A glutamate on a short acidic loop stands out at the binding site of our target, a cyanophage baseplate Pam3 plug gp18 domain-containing protein from Paenibacillus. The site also includes hydrophobic strand residues and an acidic tail.

Target sequence: MEFIPIEKDSIPYQFDIALGVDIFTLEVNYNERFDFFTLDLMKDEQVLVQGVKLVYGVPVFTGIEDHRFPVPLIVPIDEAGRETAVNWGNFGETVFLAYGEGEGDEDE

Starting antibody Fv: VH: QVQLQESGPGLVKPSQTLSLTCSFSGFSSSKPGYQLGWIRQPSGKGLEWLAYIDYKDETYYNPSLKSRLTISKDTSKNQVSLKITSVTAADTAVYFCARADLKYAHYWGQGTLVTVSS VL: DIQMTQSTSSLSASVGDRVTITCRASQRINYLLAWYQQKPGKAVKLLIYYANRLRSGVPSRFSGSGSGTDYTLTISSLQQEDFATYFCQQFFALPVTFGQGTKLEIK

This is the structural model for those sequences.
Amino acid sequence: MEFIPIEKDSIPYQFDIALGVDIFTLEVNYNERFDFFTLDLMKDEQVLVQGVKLVYGVPVFTGIEDHRFPVPLIVPIDEAGRETAVNWGNFGETVFLAYGEGEGDEDE
Amino acid sequence: QVQLQESGPGLVKPSQTLSLTCSFSGFSSSKPGYQLGWIRQPSGKGLEWLAYIDYKDETYYNPSLKSRLTISKDTSKNQVSLKITSVTAADTAVYFCARADLKYAHYWGQGTLVTVSS
Amino acid sequence: DIQMTQSTSSLSASVGDRVTITCRASQRINYLLAWYQQKPGKAVKLLIYYANRLRSGVPSRFSGSGSGTDYTLTISSLQQEDFATYFCQQFFALPVTFGQGTKLEIK
């Protein structure tokens, strides 16, 4: 698993990321009214999903059965195990967006 | 091939310090998200997490034993070690070395039995 | 600390049976749960991580479900080699904690 660096002060913004064998585009957004973050997912100029809420310990695309979607995990998590939510104050500070297969060292 | 192998004293007298070493191979202990650590199991009982040391050498201890535990990592030898001070019969257990991936134990050693007895 | 409860300590079943082992957390832990298999004299094996993801090399008869406080491990067609003790573990917070285990005995 690796960590996605988030530039909170630059939101909203897009970036490309390799997830498995494919390259996707993610857009990070923030809802100031309710204090939560969302991801949009795109591939090859096609929007696959918009407004997926980041919830602590919930993989972002959980429950989507669509072969166009990435298989690797994307999950907000705190390594120190002290946080219980994703909010403006902790995102990029103590809660990070982890990504990968969870089995990466056998596959390297 | 990830491998973890525990080495311990077998028998320790009460009030002494228990020292354990785990030799590991097949992965980099410096990869972000990797933690190395120790889990124990007393006979006929459940599993108890003791300590992790992460890729930045930050240490995390089970609060119930924190004052007695010291974990360390020697990256040049591919070893992680645990010391438990002032042992009692309650510290008799099988001790497992593990590599965690963001707090879940992806790989386990076979375990080494440590008996605390006079 | 988050307590993990496996209400069944021992369970008997026959080869070919569908078996479900349950685990309950004392608070919401979302998808941050793992399942392990322990056999005497062998290293503990990770079966399931993030509640429902099957570790590579684990037979497809194993599956996991749950996302809040209640979790299950299912073996769809029990095999002779599945005789073992099964533990759940939360990794939501430190200290990470384990259920007490469910021993699966094959008739």

All structures and binding effects here are computed, not measured. H: and L: mark the antibody's heavy and light chains, unprefixed residues belong to the target, and numbering is sequential along each chain. Each step modifies the incumbent, the best design so far.

## Step 1: H:Y55F

Is H:Y55F likely to make the antibody stickier? No, it is predicted to be far less sticky. This CDR-H2 tyrosine only grazes E79, while phenylalanine rests against both F3 and E79. However, L:Y31 loses its backbone hydrogen bond to G57 and its contact with P59, which may outweigh the local gain.

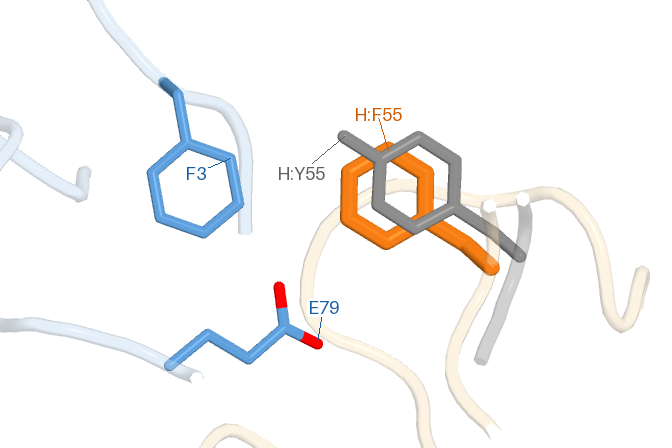
H:Y55F beside F3 and E79, with the old side chain gray, the new one orange and target residues blue. These views use one predicted model apiece and draw its polar contacts as dashes; some don't hold up in repeat predictions, and the text doesn't count them.

## Step 2: H:K31N

Does H:K31N reduce binding? Yes, predicted binding falls sharply. The CDR-H1 lysine merely brushes M1, and the variant cannot be placed reliably, so contacts leave the drop unexplained.

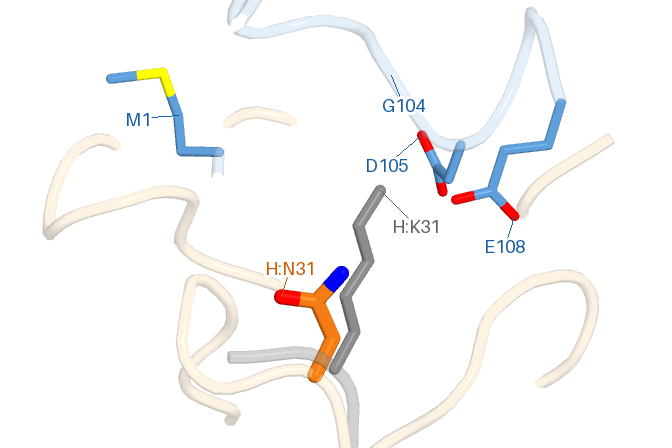
H:K31N overlaid on the earlier pose, with M1, G104, D105 and E108.

## Step 3: H:K103Q

Is the H:K103Q variant stronger or weaker than the incumbent? Much weaker, as modelled. The CDR-H3 lysine hydrogen-bonds to the D78 backbone, whereas glutamine yields no trustworthy pose. Positive charge may matter beside this acidic loop.

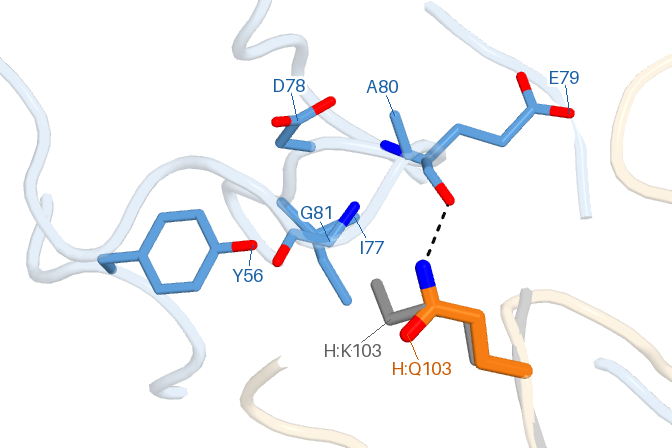
H:K103Q with Y56 and the stretch from I77 to G81.

## Step 4: L:A93V

What is the impact of L:A93V on binding? Positive, the prediction says. In CDR-L3, valine settles against G81, which alanine scarcely reaches. Hydrogen bonds appear from H:K103 to Y56, from H:Q35 to the E79 backbone, and between the L:L94 and G81 backbones, suggesting a better-seated loop. This variant becomes the incumbent.

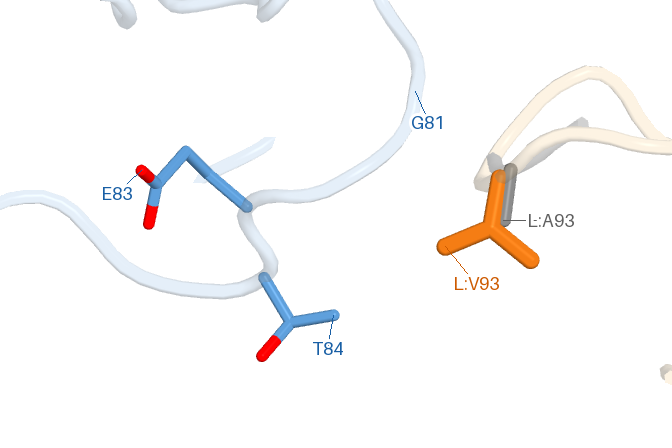
L:A93V with G81, E83 and T84.

## Step 5: H:G33P

Might H:G33P make a weaker binder? Not weaker, just about equivalent in the model. The CDR-H1 glycine skims F3 and E79, while proline presses on M1 and F3. But H:P32 lets go of F3 and H:L102 of M1, so the packing seems simply redistributed. Glycine stays.

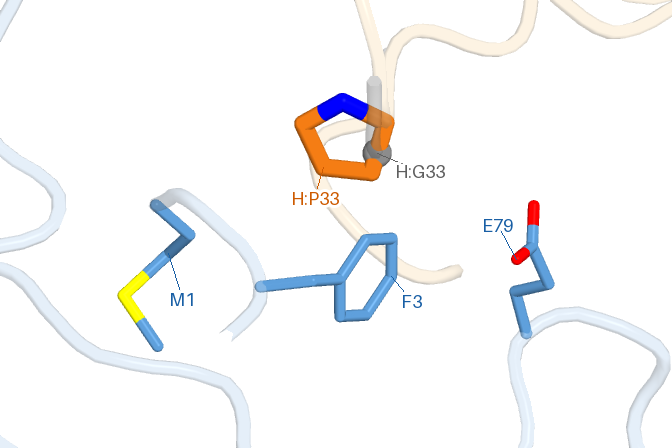
H:G33P with M1, F3 and E79.

## Step 6: L:Y31N

Is L:Y31N likely to tighten binding? No, it is expected to loosen it greatly. The CDR-L1 tyrosine lies across V58, P59 and T62, with its backbone hydrogen-bonded to that of G57. Asparagine keeps no lasting contact, probably because it is too small and polar to cover this patch.

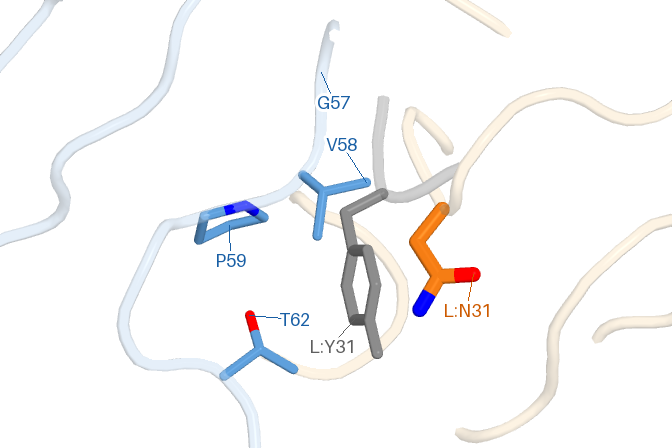
L:Y31N with G57, V58, P59 and T62.

## Step 7: H:P32R and H:Y107F

Do H:P32R and H:Y107F together reduce binding? No, predicted binding increases. In CDR-H1, arginine keeps proline's contact with F3 and adds packing and a salt bridge to E79. In CDR-H3, phenylalanine trades tyrosine's hydrogen bond to E106 for packing against E103. Charge pairing plausibly helps, but neither substitution is tested alone. Both carry forward.

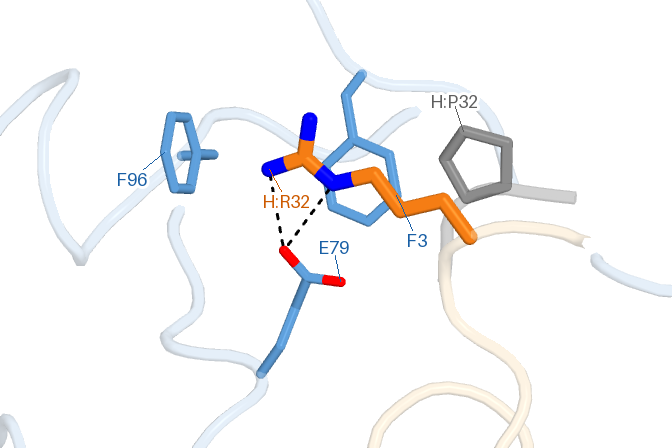
H:P32R with F3, E79 and F96.

## Step 8: H:R99Y and L:L94I

Which better describes H:R99Y with L:L94I, stronger or weaker? Far weaker, by prediction. Tyrosine gives up CDR-H3's salt bridge to E103 and finds no stable partner. Isoleucine in CDR-L3 keeps the backbone bond to G81 but shifts its packing from A80 to G81 and R82. H:R32 also loses E79 and F3. The broken salt bridges are likely culprits, though the substitutions' effects cannot be separated.

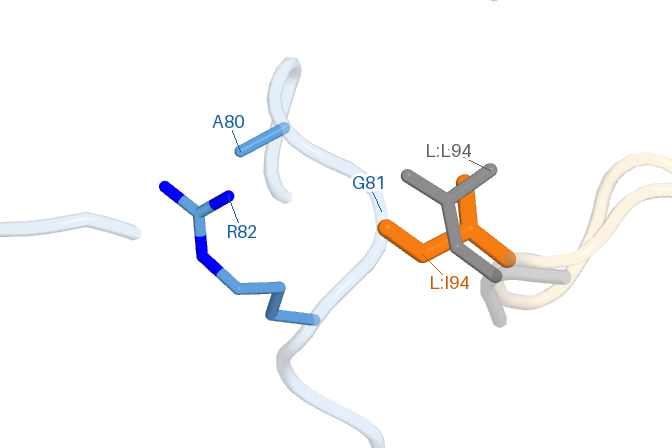
L:L94I with A80, G81 and R82.

## Step 9: H:D101W and L:R53Y

How do H:D101W and L:R53Y together affect binding? Negligibly, as computed. The CDR-H3 aspartate hardly meets E103, whereas tryptophan spreads over E2, F3, E101 and G102. In CDR-L2, tyrosine retains arginine's contact with L73 but drops its hydrogen bond to the V71 backbone. The pose shifts, H:K103 loses its bond to Y56, and the incumbent stands.

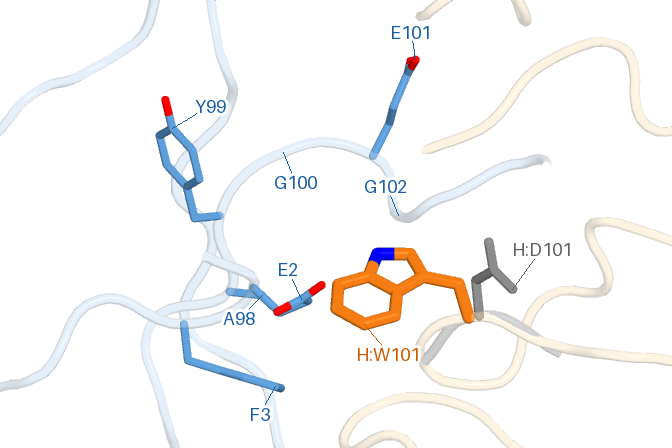
H:D101W with E2, F3 and the stretch from A98 to G102.

## Step 10: L:R53Y

Might L:R53Y alone make a weaker binder? Yes, a far weaker one in the model. Tyrosine touches P59 as well as L73, but the V71 hydrogen bond again disappears, and L:F91 leaves I77. This suggests that H:D101W offsets the cost of this tyrosine in step 9.

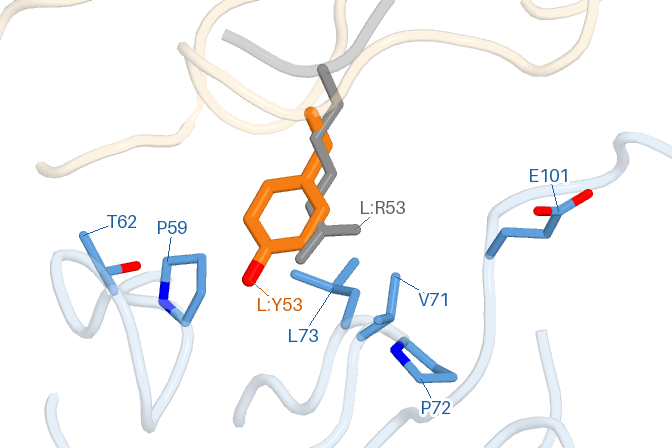
L:R53Y with nearby residues including P59, V71 and L73.

## Step 11: H:H106G

Is H:H106G likely to make the antibody stickier? Yes, it is predicted to be stickier. The CDR-H3 histidine leans on E103, while glycine hydrogen-bonds to it through the backbone. E108 also gains a hydrogen bond from H:Y34 and a salt bridge from H:R99. Removing the side chain may let the acidic tail settle closer. This is the new incumbent.

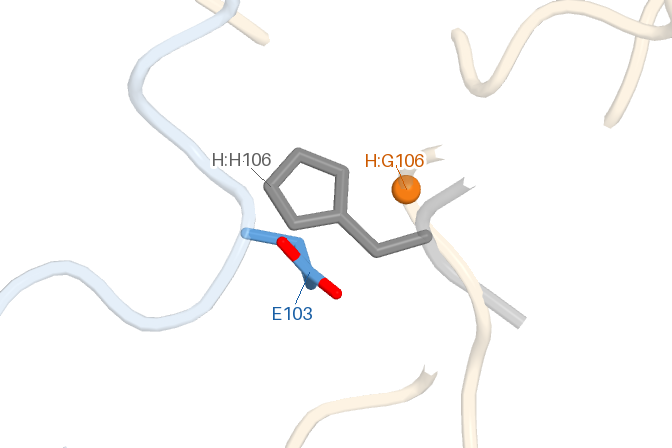
H:H106G with E103.

## Step 12: L:Y50L

Does L:Y50L reduce binding? Yes, computed binding drops. The CDR-L2 tyrosine spans L73 and V75, but leucine reaches only L73, and the new bonds to E108 vanish too. A broad ring apparently covers this hydrophobic surface better.

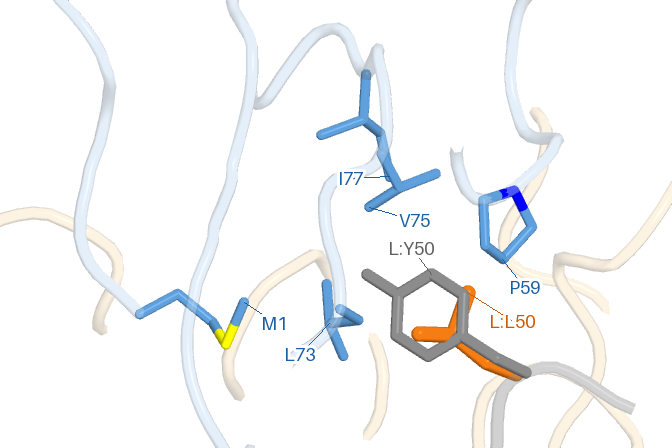
L:Y50L with M1, P59, L73, V75 and I77.

## Step 13: H:A100K

Is the H:A100K variant stronger or weaker than the incumbent? It is predicted to be much weaker. Neither alanine nor lysine at this CDR-H3 position does more than graze E103. Elsewhere, H:K31 loses a salt bridge to E2, H:L102 its contact with E79, and H:K103 its contact with G81. The longer side chain may disturb the loop without pairing its own charge.

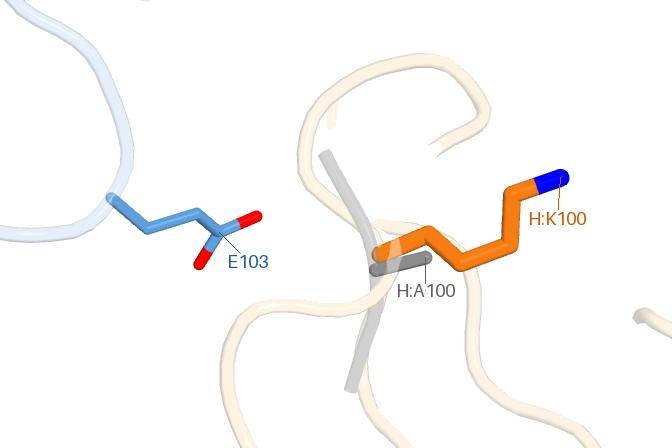
H:A100K with E103.

## Step 14: L:L32Y and L:F91I

What is the impact of L:L32Y with L:F91I? Strongly negative, by prediction. The CDR-L1 leucine nestles against Y56, G57 and I77, and the CDR-L3 phenylalanine also meets I77. The variant has no dependable pose, so a spoiled hydrophobic fit is only a guess, and either substitution could be responsible.

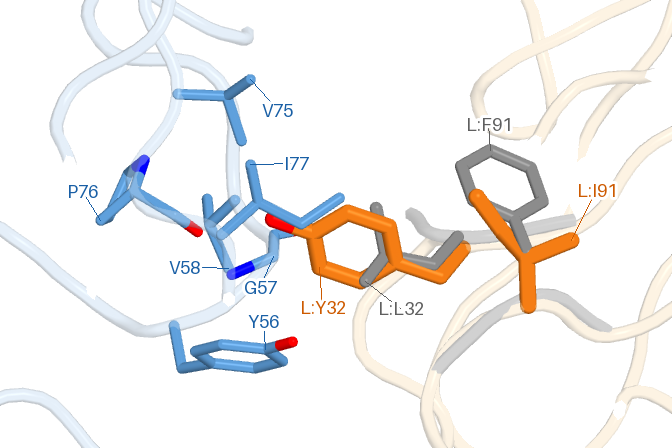
L:L32Y and L:F91I overlaid on the earlier pose, with residues including Y56, G57 and I77.

## Step 15: H:K103A

Might H:K103A make a weaker binder? Yes, weaker as modelled. The CDR-H3 lysine now hydrogen-bonds to Y56 and the D78 backbone while lying along I77 and G81. Alanine sustains none of this, and L:F91, L:F92 and L:V93 lose contacts too. Together with step 3, this suggests that both length and charge matter here.

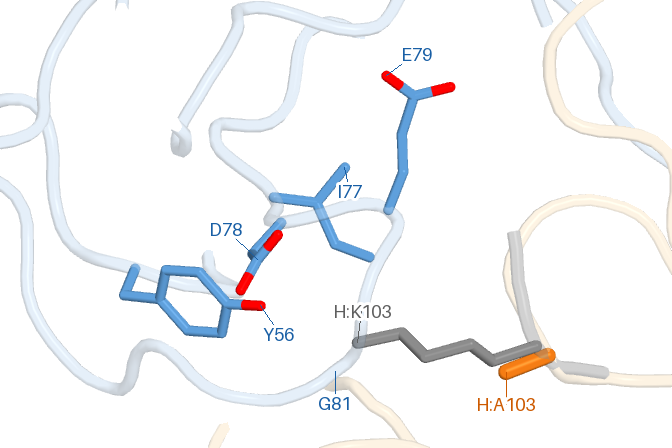
H:K103A with Y56, I77, D78, E79 and G81.

## What this target wants

The best design is the step 11 variant, carrying L:A93V, H:P32R, H:Y107F and H:H106G. It has a confidently modelled interface and is predicted to bind far better than the start.

Final sequence: VH: QVQLQESGPGLVKPSQTLSLTCSFSGFSSSKRGYQLGWIRQPSGKGLEWLAYIDYKDETYYNPSLKSRLTISKDTSKNQVSLKITSVTAADTAVYFCARADLKYAGFWGQGTLVTVSS VL: DIQMTQSTSSLSASVGDRVTITCRASQRINYLLAWYQQKPGKAVKLLIYYANRLRSGVPSRFSGSGSGTDYTLTISSLQQEDFATYFCQQFFVLPVTFGQGTKLEIK

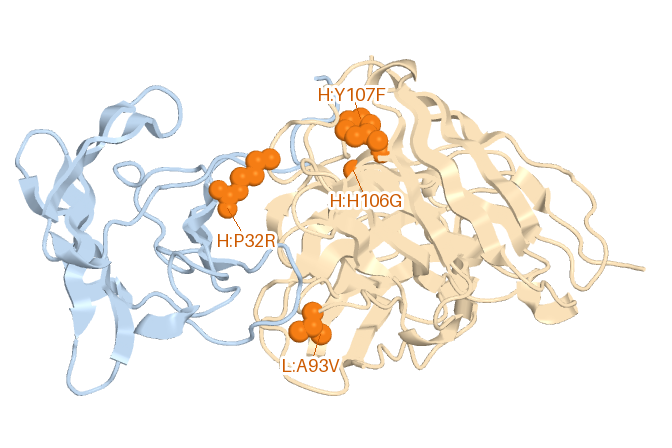
The final complex, with the target pale blue, the antibody pale orange and side chains that differ from the start as orange spheres.

On the heavy chain, the predictions favor long, positive side chains with specific partners: H:K31 at E2, H:R32 at E79, H:R99 at E103 and E108, and H:K103 at Y56 and the D78 backbone. H:L102 supplies hydrophobic packing against F3 and I77, while glycine at H:106 appears to leave room for the tail.

On the light chain, they favor aromatic rings at L:31 and L:50, over the V58 and L73 patches, along with arginine at L:53 for the V71 backbone and valine at L:93 against G81. The hydrophobic pairing of L:L32 and L:F91 around I77 seems worth preserving.

They argue against shrinking those rings, removing the H:Y55 hydroxyl, neutralizing the paired basic residues, or putting lysine at H:100. Even on this acidic target, added positive charge seems useful only where it can reach a partner.